Q: The target is a SprT-like domain-containing protein from Pseudomonadota, with this sequence: MDLSVAEALAQRELRRFPQLADWSFGWNRRRRAHGLCRYDRCRIELSALLTAREPDSALILNTIRHEIAHALAGPRAGHGPRWRVWAERVGCTHIASTRAASPEAEPLPARYVLVAIVDGQEQVICHYHRRPSRAFLDSLPHRHVRGRPETRGTLRLERVKTTG

The starting nanobody, numbered sequentially like the target, is: QVQLVESGGGLVQAGGSLRLSCAASGSIDDAIQAGWYRQAPGKQRELVAAILFDELTYYADSVKGRFTLSRDNAKNTVYLQMNSLKPEDTAVYYCNVIHETSYWGQGTQVTVSS

The two are predicted to dock like this:
Amino acid sequence: MDLSVAEALAQRELRRFPQLADWSFGWNRRRRAHGLCRYDRCRIELSALLTAREPDSALILNTIRHEIAHALAGPRAGHGPRWRVWAERVGCTHIASTRAASPEAEPLPARYVLVAIVDGQEQVICHYHRRPSRAFLDSLPHRHVRGRPETRGTLRLERVKTTG
Amino acid sequence: QVQLVESGGGLVQAGGSLRLSCAASGSIDDAIQAGWYRQAPGKQRELVAAILFDELTYYADSVKGRFTLSRDNAKNTVYLQMNSLKPEDTAVYYCNVIHETSYWGQGTQVTVSS
């Protein structure tokens, strides 16, 4: 599949979900994992090599949706009930498991969360493994959740506490 | 961030040649993909030619044997040599480089008159 077409498809699929407004798409050089959910970057990724070799666009779309379901379900969901609810909503089939092909497709653990007030409730909108840059943190007062301009000024970074 | 600047477009008669250049502001040695796309008026953007992982060169069927993709890593530049140009090659040509994310140039117009 042409990488530009796959990129456009991933961007279109991300735009379906306002909760993922600060999420992006990227490429990686992995040879065995078809897709990856990067909580540390708020990014879904595809293998450039495996995508370029895959003639069936339906499989690429399913991989994109699989990683979007991880992004929506959060870092602790794995393939559990919350992930399965989101997988169904986004249109990912359970049996098209590019994640099952590689353990490296497991999301990185989140150490930080970006939160906003959405509809009067605190919601986690992004997860990070590494602390975001100073420039990004300085930009937070001017940011809002995509499609929700009323969330401007409510964004803050929090460290994920582990109860050990 | 990588910035891409295309040059070498213009007006040419059918059967003529043009060489497009794309200068990158950073290294292209480790790019996942480096190549050219084009978009004609009222049409979708299409892949013309690309090098994937420094290993695989792709050409669209419509340009095979007429166009040659090359690169100069020392100059961080990608070239598209376009020979035997046809009116149907008229389009805006876009340079593309992929590292972790996709980078695009502003485009250069190629117009082939009959």

A: All structures and binding effects here are computed predictions, and none has been tested by experiment.

Q: The first round is L52K in the binder's CDR2, where leucine grazes target L3 and A52. What happens?

A: The mutant is less likely to bind, by the model, and has no reliable pose. Both target neighbors are nonpolar, so lysine's charge may be unwelcome there. The starting design remains the baseline.

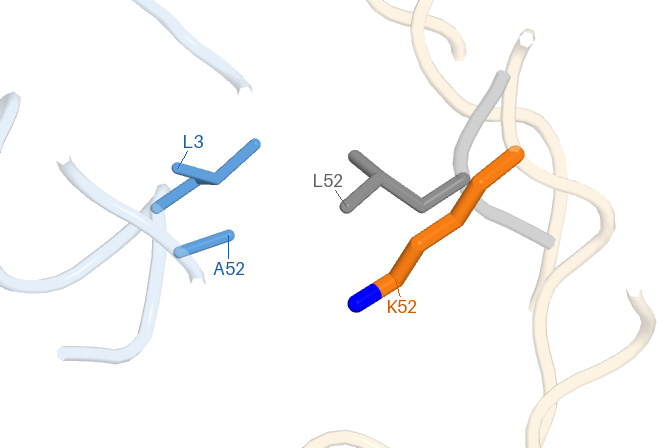
L52K beside target L3 and A52, with the old side chain gray, the new one orange and target residues blue. Each close-up shows one of several predicted models, with close polar atoms joined by dashes; the description keeps to bonds found in a majority of the models.

Q: What about A31P in CDR1, where alanine lightly touches target R29?

A: Predicted binding is about the same. Proline makes the same light contact, and binder D30 gains a salt bridge to R29. The loop seems to tolerate a stiffer backbone without profiting from it, so alanine stays.

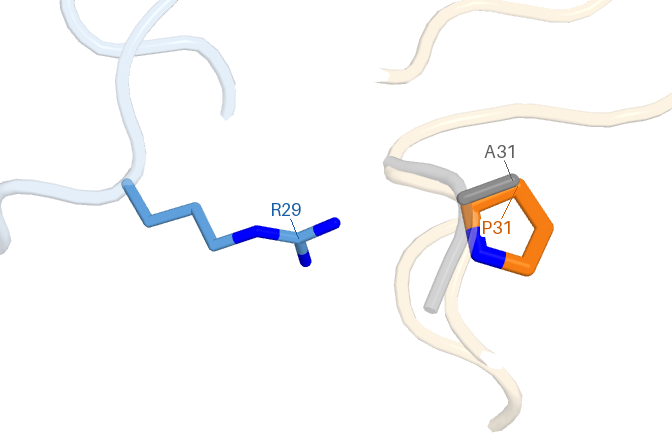
A31P next to target R29.

Q: S102 in the binder's CDR3 hydrogen-bonds to target E7. How does S102D fare?

A: The model makes it far less likely to bind, with no trustworthy placement. Serine can donate a hydrogen bond to glutamate, whereas aspartate brings a second negative charge, and repulsion is the likely problem. The mutation is dropped.

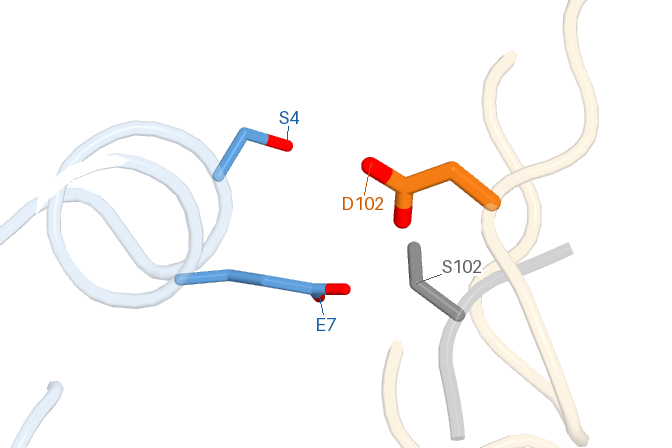
S102D with target S4 and E7.

Q: Next door, binder T101 brushes target F25. What does T101S do?

A: It leaves the predicted chance of binding about where it was. Serine has no consistent target contact, the pose shifts, and binder I32 loses its packing against target A48. Threonine's extra methyl group appears to matter little, and the baseline stands.

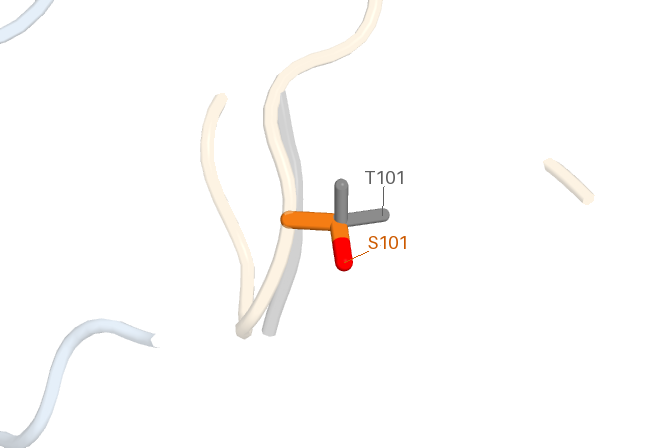
T101S, with the old binder laid onto the new pose and no target residue near enough to draw.

Q: I98 in CDR3 packs against target L3 and W27. And with I98L?

A: Binding becomes less likely in the model, which cannot place the mutant with confidence. Leucine is as large and as hydrophobic as isoleucine but branches farther from the backbone, so shape probably matters here. Isoleucine is kept.

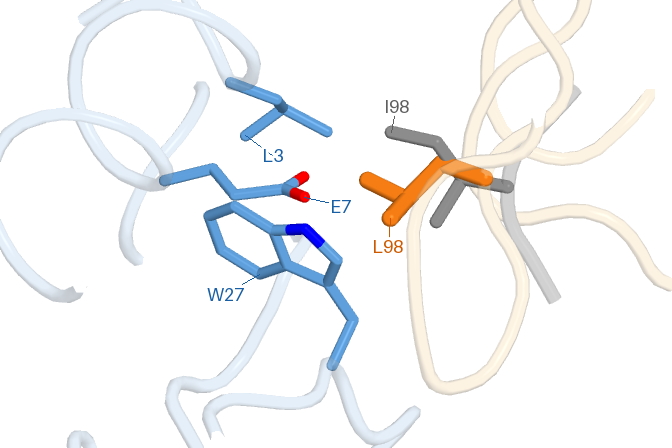
I98L near target L3, E7 and W27, with the variant laid onto the earlier pose.

Q: Q33 in CDR1 also rests against target L3. What comes of Q33M?

A: This mutant is predicted to be less likely to bind, and its pose is uncertain. Methionine might seem a natural partner for leucine, but a flexible nonpolar chain is apparently not enough. The contacts do not show why, and the baseline is unchanged.

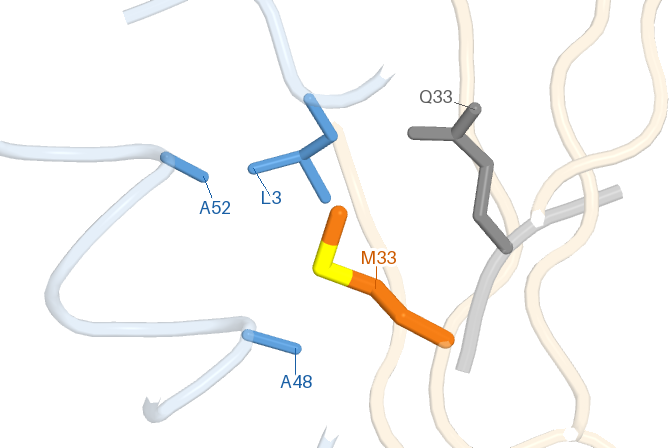
Q33M with target L3, A48 and A52.

Q: CDR1's I32 lies against target W27, R29 and A48. What is the effect of I32V?

A: By the model, it is about as likely to bind. The shorter valine keeps only the packing on A48, which suggests that this position can tolerate some trimming. With nothing gained, I32 stays.

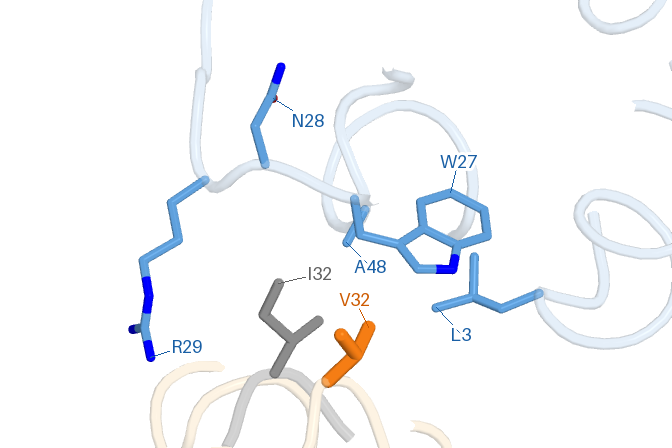
I32V among target L3, W27, N28, R29 and A48.

Q: F53 in CDR2 packs on target R29, A48 and L49. How about F53Y?

A: The predicted likelihood of binding hardly moves. Tyrosine still meets R29 and L49, though no longer A48. The added hydroxyl seems to be accommodated without being useful, and it is not carried forward.

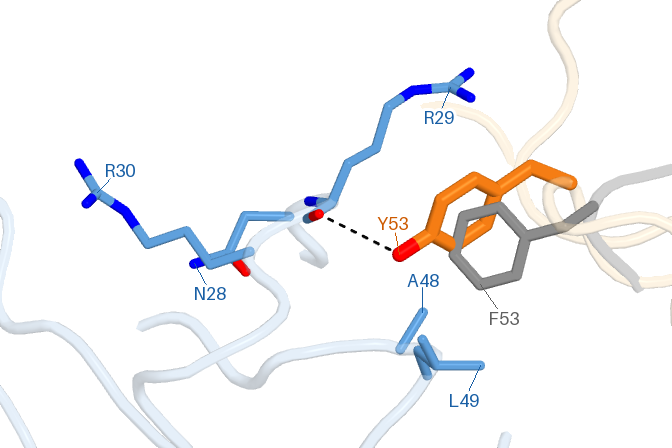
F53Y with target N28, R29, R30, A48 and L49.

Q: This round combines Y58L in CDR2 with H99Y in CDR3. Y58 has no lasting target contact, while H99 skims target W27 and R29. What is the result?

A: The pair is more likely to bind, by the model, and becomes the baseline. Neither new side chain holds a steady target contact. Elsewhere, binder T101 gains a hydrogen bond to target E7, and binder F53 loses its packing on target A48. The benefit may be indirect, through how the loops sit, and cannot be assigned to either mutation.

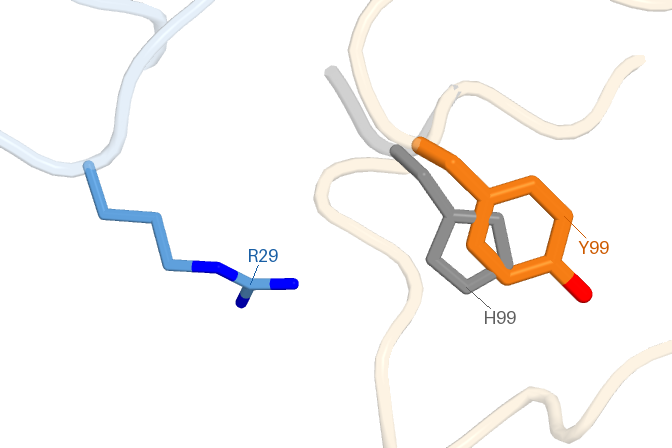
H99Y near target R29.

Q: Binder I32 now packs on target W27, N28 and R29, and binder S102 still hydrogen-bonds to target E7. What do I32H and S102A do together?

A: They make binding less likely in the model. Histidine keeps isoleucine's contacts and adds target A48, while alanine only grazes E7. Losing the hydrogen bond could be the cost, as could a more polar ring against W27, and this round cannot separate them. Neither is kept.

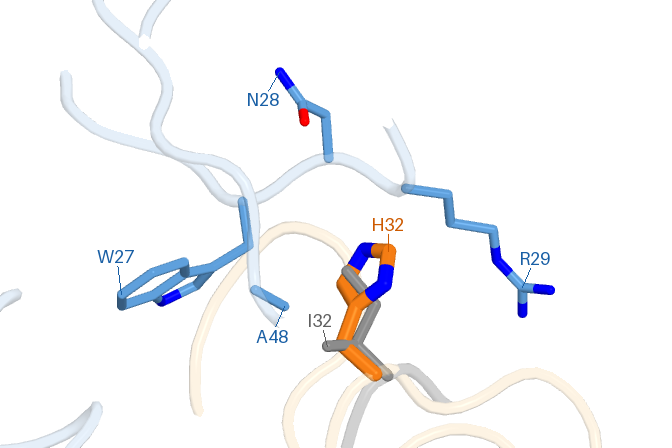
I32H with target W27, N28, R29 and A48.

Q: And I32R with I98E? Binder I32 has those same contacts, and binder I98 sits against target L3 and W27.

A: The modeled design is far less likely to bind, and no dependable pose emerges. Both mutations put charge where hydrocarbon met W27. Arginine may also be repelled by target R29, and glutamate by target E7. Either or both could be responsible, and both are discarded.

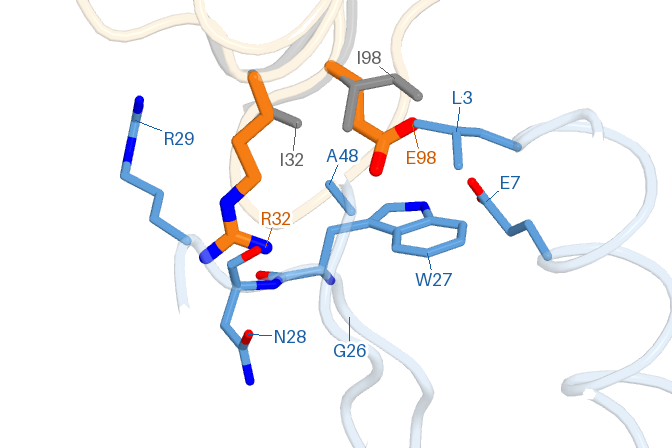
I32R and I98E with target L3, E7, G26, W27, N28, R29 and A48, the variant laid onto the earlier pose.

Q: In this baseline, binder F53 packs against target R29. What happens with F53D?

A: The model finds it about equally likely to bind. Aspartate forms salt bridges with target R29 and R31, and binder L52 gains packing on target A48, but binder T101 loses its hydrogen bond to target E7. This arginine-rich patch seems to accept either a ring or an acid, with gains and losses roughly balancing. F53 stays.

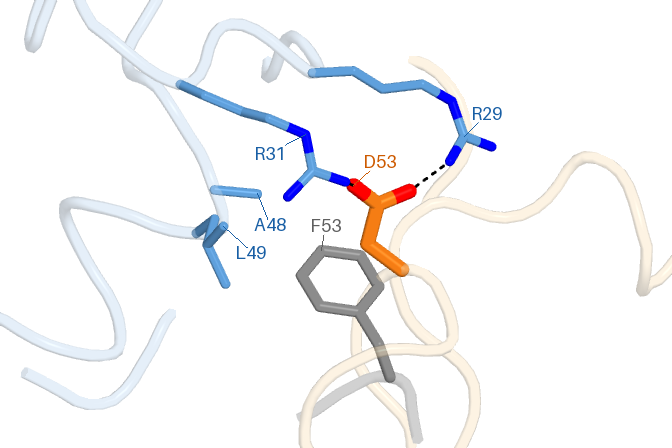
F53D with target R29, R31, A48 and L49.

Q: Also in CDR2, E55 forms a salt bridge with target R31, and L56 has no steady contact. What about E55G plus L56R?

A: There is little change in predicted binding. Glycine gives up the salt bridge, and arginine lands near the like charge of target R53. Both look unfavorable, so the contacts do not explain the outcome, though exposed charges may count for little here. The baseline holds.

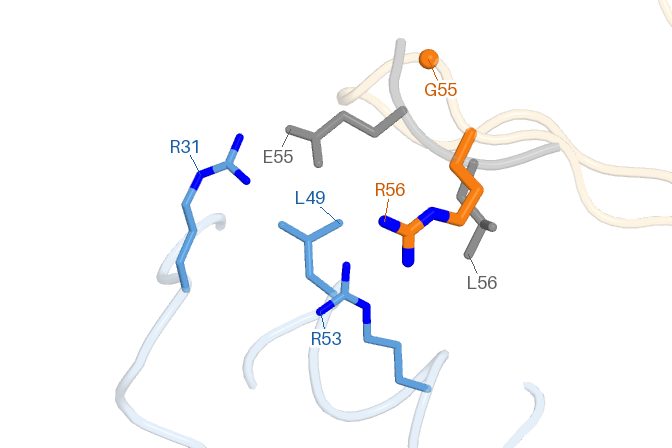
E55G and L56R with target R31, L49 and R53.

Q: Now L52S comes with F53Y. Binder L52 lightly touches target L3, A48 and A52, and binder F53 leans on target R29. How do they do?

A: Binding is far less likely, by the model, and the pose is unresolved. F53Y alone was neutral on the earlier baseline, so suspicion falls on L52S, although it is not isolated. As with L52K, a polar residue replaces leucine beside a nonpolar surface. Both mutations are left behind.

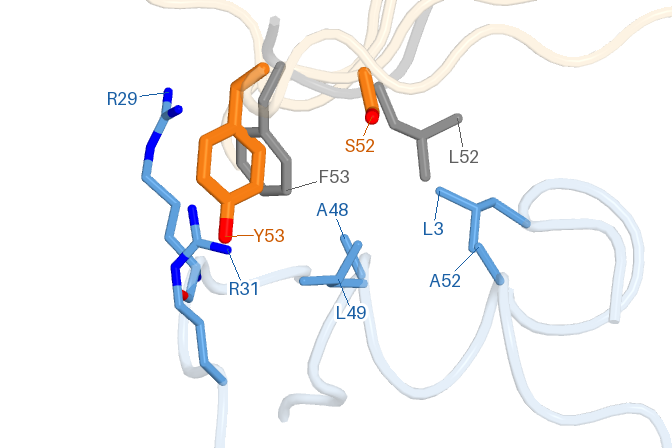
L52S and F53Y with target L3, R29, R31, A48, L49 and A52, the variant laid onto the earlier pose.

Q: What does L56S do alone, given that this CDR2 leucine makes no consistent target contact?

A: The model rates it more likely to bind, and it joins the baseline. Serine just reaches target L49 and R53. Binder D54 now packs on L49 and forms a salt bridge with R53, while binder E55 loses its bridge to target R31. A small polar side chain may let CDR2 settle so that D54 can engage.

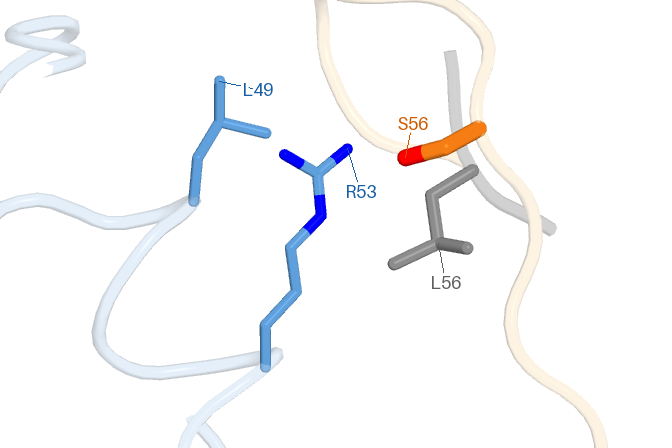
L56S beside target L49 and R53.

Q: Binder Q33 still packs against target L3. What about Q33Y?

A: It is more likely to bind, by the model, and is carried forward. Tyrosine also packs on L3. Binder E100 gains a salt bridge to target R41, and binder S102 loses a backbone hydrogen bond to target E7. A flat, rigid ring may fit against L3 better than flexible glutamine or methionine, though methionine was tried on a different baseline.

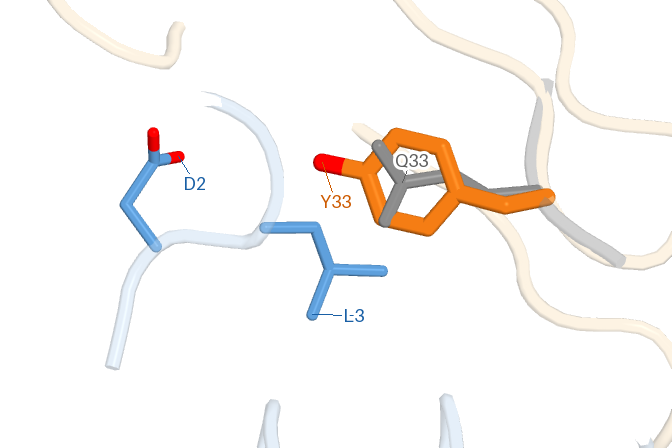
Q33Y with target D2 and L3, the old binder laid onto the new pose.

Q: Which design comes out best overall?

A: The one carrying Q33Y, L56S, Y58L and H99Y. By the model it is far more likely to bind than the start, and its interface is predicted with confidence. Its sequence is: QVQLVESGGGLVQAGGSLRLSCAASGSIDDAIYAGWYRQAPGKQRELVAAILFDESTLYADSVKGRFTLSRDNAKNTVYLQMNSLKPEDTAVYYCNVIYETSYWGQGTQVTVSS

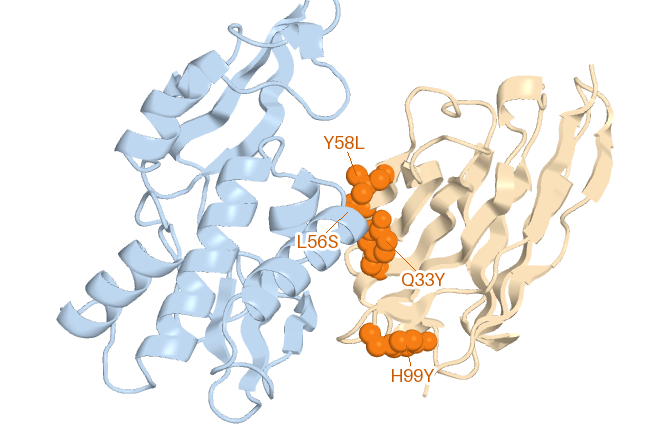
The final complex, with the target pale blue, the binder pale orange and side chains that differ from the start as orange spheres.

Q: What does this target want from a binder?

A: The predictions favor well-shaped hydrophobic packing around target L3 and W27. Binder I98 meets both, Y33 covers L3, and I32 lies along target W27, N28 and R29. They prefer isoleucine to leucine at binder position 98 and an aromatic ring at 33, and they tolerate valine at 32. Binder L52, which ends up against target L49, is best left nonpolar.

Backbone hydrogen bonds link binder D30 to target R29 and binder E100 to target W27. The nanobody's framework also takes part, with Y37 hydrogen-bonding to target D2, and both Y37 and W104 packing on target S4.

Around this core, the favored design matches target arginines with acids: binder D54 pairs with R53, and binder E100 with R41 and R43. A small serine suits binder position 56, while 53 accepts phenylalanine, tyrosine or aspartate. Extra salt bridges do not always improve the prediction, as A31P and F53D show.

The predictions argue against an acid at binder position 102 beside target E7, polar or charged replacements for binder L52, and putting charges at binder positions 32 and 98 together.